User: How can an antibody grip a site that mixes exposed hydrophobic side chains and open strand backbone with several acidic groups? The target is the ribosomal processing cysteine protease Prp from Ligilactobacillus.

Target: MLAGYELSGHADPNAVEGQDIICAATSVLAINTLNSLEQLLKLMVITEGEEENDGYLYVTLEIKDLQRPEVQLLLASFELGIKEIAKNYPDYLKIVK

Starting Fv: VH: QVQLQESGPGLVAPSQSLSITCTVSGFSLTDYAMNWVRQPPGKGLEWLGMILSDGRTFYNSALKSRLSISKDNSKSQVFLKMNSLHTDDTARYYCARIEDSPLTYWGQGTTLTVSS VL: DIVLTQSPASLSASVGETVTITCRASGNVYDNLAWYQQKQGKSPQLLVYYADDLADGVPSRFSGSGSGTQYSLKINSLQPDDFGSYYCQHSFLVPRTFGGGTKLEIK

Modelled complex:
């Protein structure tokens, strides 16, 4: 059962051009997943982040909501997209469990 | 009908600790997150922290070292504890169920005065 | 932490006027922005949630707008009952934060 997701290190003011594109793609997947949970499923999403460090985002839900199949599907969809990016661009994105 | 009622000591000396209780009715604390908010006299609202239905807690970054939020689901009570009180902690303290907009509920608040 | 900066801090207006209060966030809150009204001696009451959705029972002369880091509350045709304090609040990140407030007074 997926409990949420955490992203770190995607914001880098000295990033090379290819790294900026990968950070943007990763961010779009993360934000779309968060918005889908909140707007499509009408759930409270618990999000932590650092203003001074845009490279940190942690997203989860309450335990009762994590048990819903539609929540697990959205989290699995995020994982699928992130795994494809990491597979194709391993120098820019690493998945840590 | 949903009701929230804060109760606390009213007057406390500096350096002591605060304990405020929020008693709720009309819903279960196992279903909803609860928030604590304070308002110093003549000033704005300040978010203090929250406790999720599953018991996880999150706190105001500046106050985190002095705050503790807990609850007793069977008694329908949420507790705010704050250590090392200062005169700047003088405020009206609210509990609120505000994470499930548009359905929001606030207690009437209880006043804490920190004075020698 | 996301800081919300409200403008103006205070505002005097006459009944029948239209006023706009702004809330600028130090980071994107993705429409997780609410507006509360607080009358003297009372608890806050929700006016707007998700940037532009009116809470039940709120008159249609209230409207919210904005996205990203810039949000506004507009009150058309001001009524005597509208005087009080207004706060924006975000629910995107923990910790939640409130704006500094806007006091709306009768001219």
């Amino acid at each position: 059962m997926l409990a949420g997701y955490e992203l770190s290190g995607h914001a880098d003011p000295n990033a090379v051009e290819g790294q900026d594109i990968i950070c943007a793609a990763t961010s779009v997947l993360a934000i779309n997943t968060l918005n889908s949970l909140e707007q499509l499923l009408k759930l409270m999403v618990i999000t932590e982040g650092e203003e001074e460090n845009d490279g940190y985002l942690y997203v989860t839900l309450e335990i009762k909501d994590l048990q819903r199949p539609e929540v697990q599907l959205l989290l699995a969809s995020f994982e699928l997209g992130i795994k494809e990016i990491a597979k194709n661009y391993p120098d820019y994105l690493k998945i840590v469990k | 009908q949903v009701q929230l009622q804060e109760s606390g000591p009213g007057l406390v000396a500096p350096s002591q600790s605060l304990s405020i209780t929020c008693t709720v009715s009309g819903f279960s604390l196992t279903d909803y997150a609860m928030n604590w908010v304070r308002q110093p006299p003549g000033k704005g609202l300040e978010w203090l922290g929250m406790i999720l239905s599953d018991g996880r807690t999150f706190y105001n970054s500046a106050l985190k070292s002095r705050l503790s939020i807990s609850k007793d689901n069977s008694k329908s009570q949420v507790f705010l504890k704050m250590n090392s009180l200062h005169t700047d902690d003088t405020a009206r303290y609210y509990c609120a169920r505000i994470e499930d907009s548009p359905l929001t509920y606030w207690g009437q608040g209880t006043t804490l005065t920190v004075s020698s | 932490d996301i800081v919300l900066t409200q403008s103006p801090a205070s505002l005097s207006a006459s009944v029948g006027e239209t006023v706009t209060i702004t809330c600028r966030a130090s980071g994107n809150v993705y429409d997780n922005l609410a507006w509360y009204q607080q009358k003297q001696g009372k608890s806050p009451q929700l006016l707007v949630y998700y940037a532009d959705d009116l809470a039940d029972g709120v008159p249609s002369r209230f409207s919210g707008s904005g996205s990203g880091t810039q949000y506004s509350l507009k009150i058309n045709s001001l009524q005597p009952d509208d005087f009080g304090s207004y706060y924006c609040q975000h629910s995107f990140l923990v910790p939640r934060t409130f704006g500094g407030g806007t006091k709306l007074e009768i001219k």

Advisor: It has to cover the nonpolar surface while giving polar groups partners or leaving them in water. Initially, heavy-chain CDR-H2 meets target Ile46 and Glu62, while light-chain CDR-L3 lies along target Thr47 to Gly49. Numbering is sequential along each chain. All structures and binding effects here are computed, not measured.

User: What happens with light-chain Tyr50→Ile and Leu93→Arg?

Advisor: This variant is predicted to impair binding. Light-chain Tyr50 has no lasting contact, but Leu93 rests against target Thr47, Glu48 and Gly49. Arginine may fit there less well, though the new contacts are too uncertain to tell.

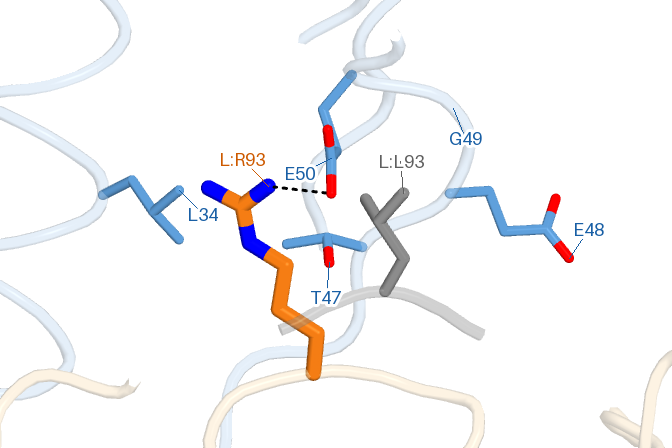
Light-chain Leu93→Arg near target Thr47, Glu48 and Gly49, with the old side chain gray, the new one orange and target residues blue. The close-ups each come from a single predicted structure, whose polar contacts are dashed; the text goes by what most predictions agree on, which may be fewer bonds.

User: And light-chain Phe92→Asp with Leu93→Tyr?

Advisor: They are predicted to impair binding greatly. Light-chain Phe92 covers target Leu34 and Thr47. No reliable pose emerges, but aspartate plausibly makes a poor partner for that partly nonpolar patch, and tyrosine may disturb the neighboring packing.

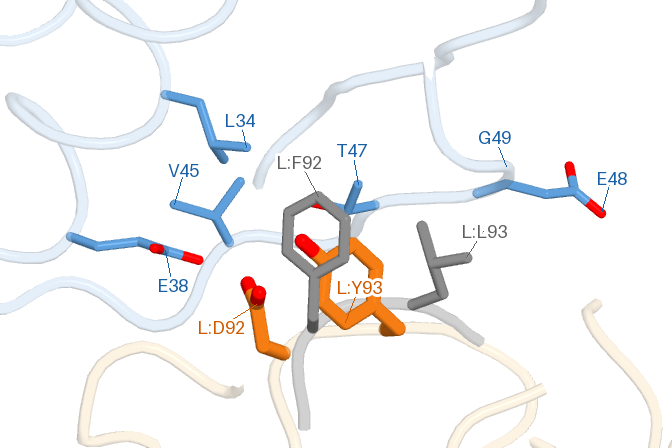
Light-chain Phe92→Asp and Leu93→Tyr near target Leu34, Thr47 and Glu48.

User: What about heavy-chain Ser53→Lys and Glu99→Phe?

Advisor: Predicted binding is severely impaired. Heavy-chain Ser53 hydrogen-bonds to target Glu62, and heavy-chain Glu99 touches target Met44. Neither replacement can be placed reliably. Lysine complements glutamate in charge but may be too long to reproduce serine's bonding.

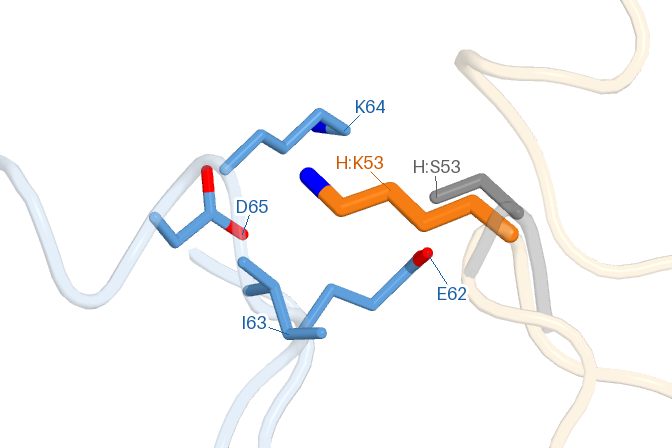
Heavy-chain Ser53→Lys, overlaid on the current lead's pose, near target Glu62 and Lys64.

User: Heavy-chain Ser53→Tyr with light-chain Gly27→Leu?

Advisor: This pair is predicted to impair binding sharply. Light-chain Gly27 has no stable contact, so suspicion falls on losing serine's bonding to target Glu62. However, the pose is unresolved, and replacing glycine could also reshape its loop.

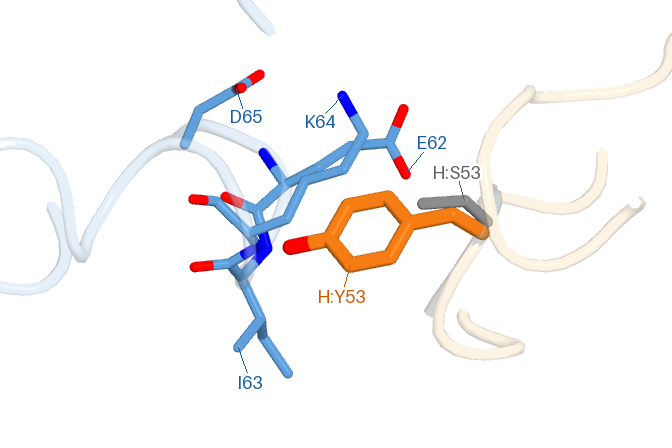
Heavy-chain Ser53→Tyr, overlaid on the current lead's pose, near target Glu62 and Ile63.

User: Heavy-chain Ser53→Met with light-chain Leu93→Ile?

Advisor: Again, a large impairment is predicted. Methionine offers target Glu62 no hydroxyl, and isoleucine branches nearer the backbone where leucine meets target Thr47 to Gly49. Either could matter, and there is no dependable pose to consult.

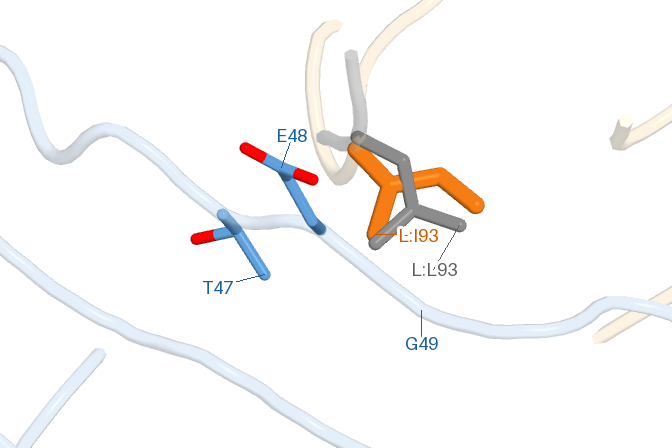
Light-chain Leu93→Ile beside target Thr47, Glu48 and Gly49.

User: How do heavy-chain Leu52→Tyr and Arg56→Lys fare?

Advisor: They are predicted to impair binding substantially. Heavy-chain Leu52 lies against target Ile46 and Glu62, while heavy-chain Arg56 hydrogen-bonds to the backbone of target Leu61. The new geometry is uncertain, but tyrosine may crowd the site and lysine may miss that bond.

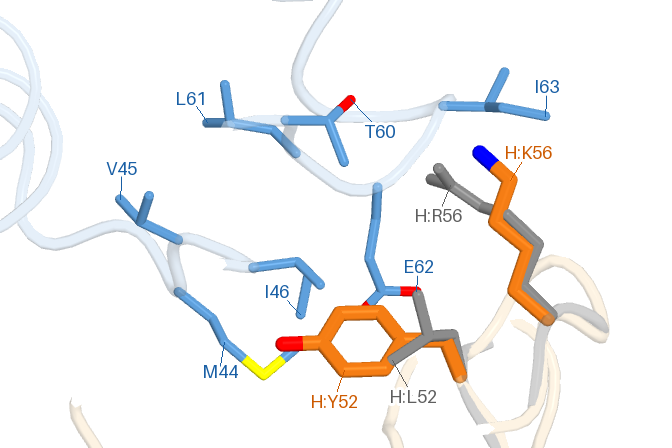
Heavy-chain Leu52→Tyr and Arg56→Lys, overlaid on the current lead's pose, near target Ile46, Leu61 and Glu62.

User: And heavy-chain Leu52→Phe with Arg56→Gly?

Advisor: Predicted binding is greatly impaired here too. Glycine removes the side chain reaching toward target Leu61, and phenylalanine may be too bulky beside target Ile46. Without a trustworthy pose, both explanations remain inferences.

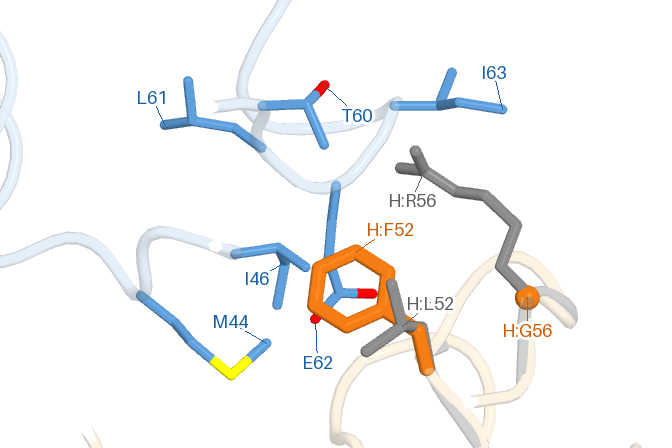
Heavy-chain Leu52→Phe and Arg56→Gly, overlaid on the current lead's pose, near target Ile46 and Leu61.

User: Heavy-chain Leu52→Lys and Phe58→Leu?

Advisor: These are predicted to impair binding severely. Both original residues cover target Ile46, and the phenylalanine also meets target Glu48. Adding charge and removing a ring probably erodes that cover, although the new arrangement is unclear.

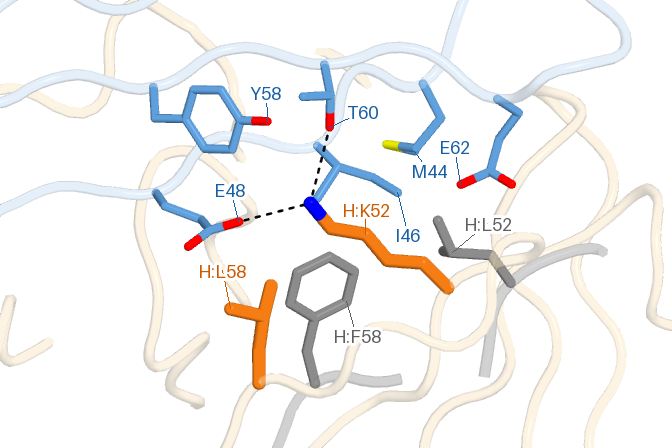
Heavy-chain Leu52→Lys and Phe58→Leu around target Ile46 and Glu48.

User: Heavy-chain Ser101→Lys with light-chain Asn32→Arg?

Advisor: This variant is predicted to improve binding and becomes the current lead, carrying both mutations forward. Light-chain Asn32 only grazes target Glu38, whereas the longer, positive arginine forms a salt bridge with it and a hydrogen bond to target Asn35. Heavy-chain position 101 makes no lasting contact either way, so arginine is the likelier contributor, but its effect is not isolated.

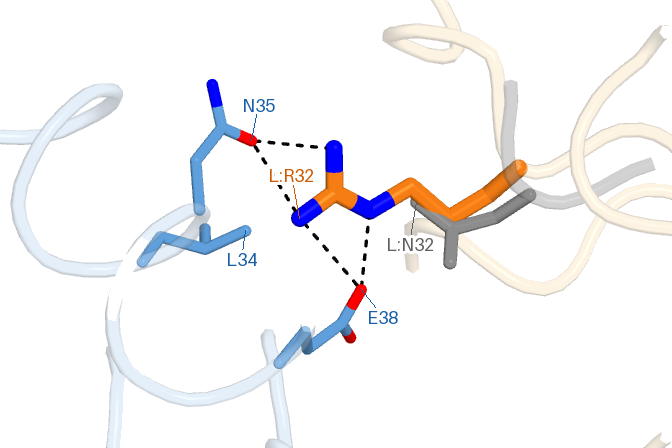
Light-chain Asn32→Arg near target Leu34, Asn35 and Glu38.

User: What about heavy-chain Asp31→Thr and light-chain Phe92→Ser?

Advisor: Against the new lead, they are predicted to impair binding greatly. Threonine contacts target Lys64 more fully than aspartate does, but serine gives up phenylalanine's packing against target Ile31 and Leu34 and only brushes Thr47. Heavy-chain Asp54 also loses a backbone hydrogen bond to target Glu62. Uncovering the hydrophobic patch is probably the main cost.

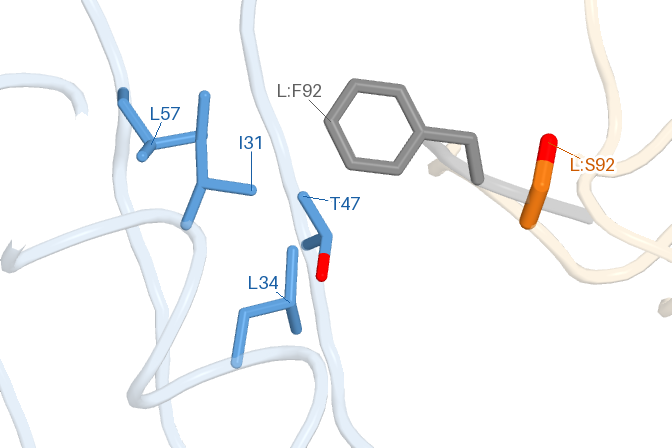
Light-chain Phe92→Ser near target Ile31, Leu34 and Thr47.

User: Heavy-chain Ser53→Glu with light-chain Val94→His?

Advisor: A large impairment is predicted. Serine's hydrogen bonds to target Glu62 give way to neighboring negative charges. Histidine loses valine's backbone hydrogen bond with target Thr47 and only skims that strand. Heavy-chain Arg56 also releases target Leu61. New contacts, including a backbone bond from light-chain Phe92 to target Thr47, apparently cannot compensate.

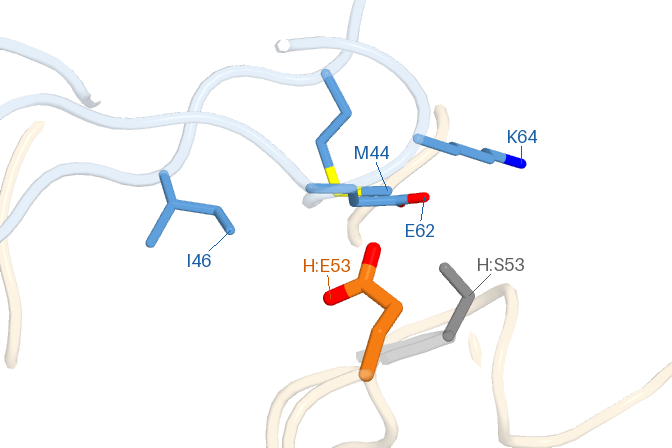
Heavy-chain Ser53→Glu near target Glu62 and Lys64.

User: Heavy-chain Ala33→Pro with light-chain Val94→Leu?

Advisor: Predicted binding is essentially unchanged, so the current lead stays. Proline touches target Met44 as alanine does, and leucine keeps valine's backbone bond with target Thr47 and its packing against Glu48. Both positions seem to tolerate these nonpolar replacements.

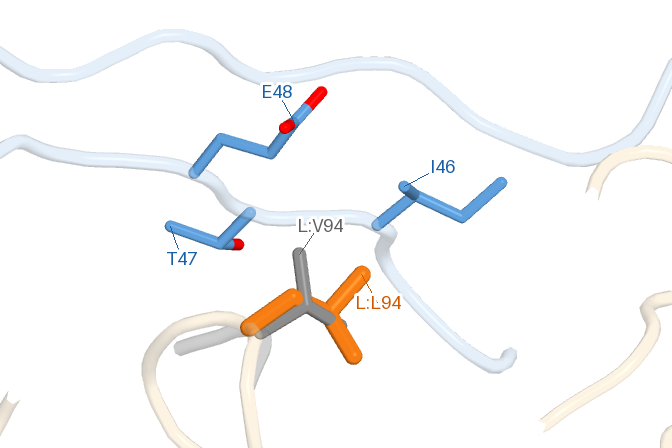
Light-chain Val94→Leu beside target Ile46, Thr47 and Glu48.

User: And heavy-chain Glu99→Ser with light-chain Tyr50→Glu?

Advisor: Together they are predicted to impair binding sharply. Serine preserves the contact with target Met44. In the current lead, light-chain Tyr50 leans on target Gln39, while glutamate instead sits near target Glu38, and light-chain Arg32 loses its bond to target Asn35. Repulsion at this helix plausibly outweighs contacts gained elsewhere.

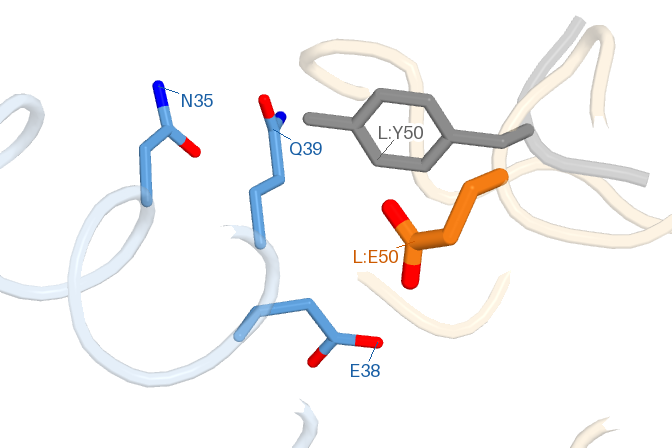
Light-chain Tyr50→Glu near target Asn35, Glu38 and Gln39.

User: Heavy-chain Leu52→Lys with light-chain Leu93→Tyr?

Advisor: This combination is predicted to impair binding severely. Lysine keeps contact with target Ile46 and gains a salt bridge to Glu48 and a hydrogen bond to Thr60. Tyrosine leaves target Thr47 and Glu48 to lie along Gly49 to Glu51. The antibody shifts, losing heavy-chain Ala33's contact with target Met44 and backbone bonds to target Glu62. The new bonds seem not to repay that displacement.

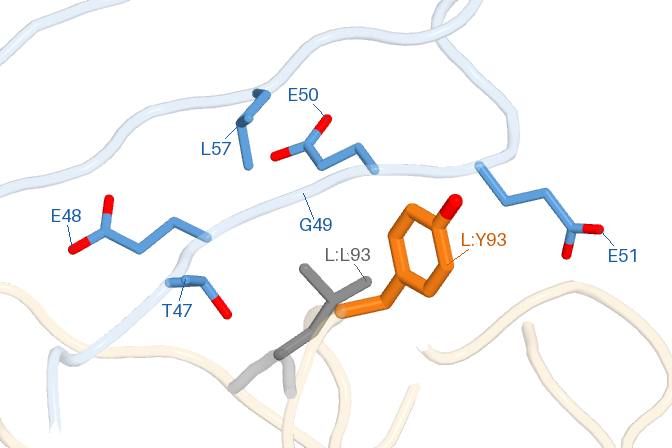
Light-chain Leu93→Tyr along target Thr47 to Glu51.

User: What about heavy-chain Phe58→Tyr and Thr104→Gly?

Advisor: They are predicted to improve binding, and both join the current lead. Tyrosine retains the ring's packing against target Ile46 and Glu48, while heavy-chain position 104 has no stable contact before or after. Heavy-chain Leu52 now reaches target Met44, and light-chain Val94 reaches target Ile46. Heavy-chain Asp54 loses both its backbone bond and its like-charge encounter with target Glu62. Fuller packing and less repulsion may help, but the contacts do not show which mutation is responsible.

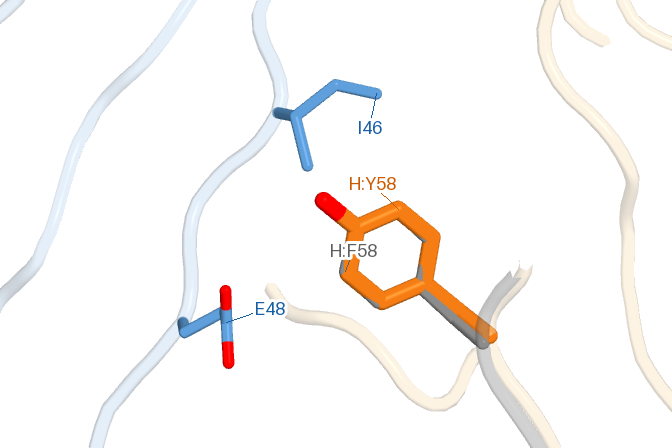
Heavy-chain Phe58→Tyr beside target Ile46 and Glu48.

User: Which design is best overall?

Advisor: It combines heavy-chain Phe58→Tyr, Ser101→Lys and Thr104→Gly with light-chain Asn32→Arg. Predicted binding is greatly improved over the start, with moderate confidence in the modelled interface.

Final Fv: VH: QVQLQESGPGLVAPSQSLSITCTVSGFSLTDYAMNWVRQPPGKGLEWLGMILSDGRTYYNSALKSRLSISKDNSKSQVFLKMNSLHTDDTARYYCARIEDKPLGYWGQGTTLTVSS VL: DIVLTQSPASLSASVGETVTITCRASGNVYDRLAWYQQKQGKSPQLLVYYADDLADGVPSRFSGSGSGTQYSLKINSLQPDDFGSYYCQHSFLVPRTFGGGTKLEIK

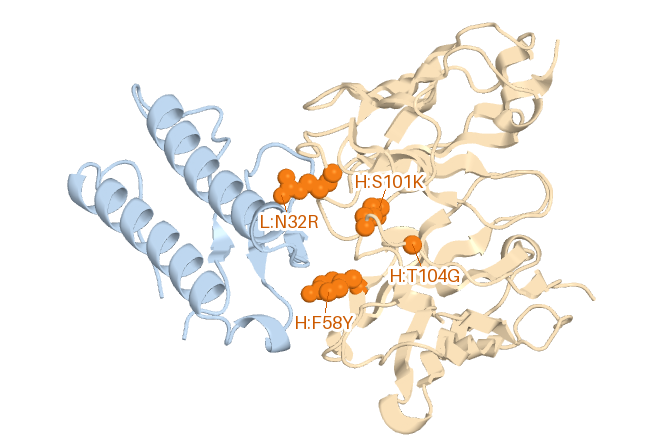
The final complex, with the target pale blue, the binder pale orange and side chains that differ from the start as orange spheres.

User: So what does this target want from a binder?

Advisor: The predictions favor nonpolar cover for target Met44 and Ile46, with leucine at heavy-chain 52 and an aromatic ring at 58. Light-chain Phe92 suits target Leu34, while light-chain Leu93 and an aliphatic residue at 94 follow the strand, preserving the backbone bond to target Thr47.

For polar partners, they favor small heavy-chain Ser53 at target Glu62, heavy-chain Arg56 at target Thr60 and Leu61, light-chain Arg32 at target Asn35 and Glu38, and light-chain Tyr50 at target Gln39.

They disfavor new acids beside target Glu38 or Glu62, larger residues at heavy-chain 53, rings or lysine at heavy-chain 52, and small polar residues at light-chain 92. Because the mutations come in pairs, each single-position preference remains an inference.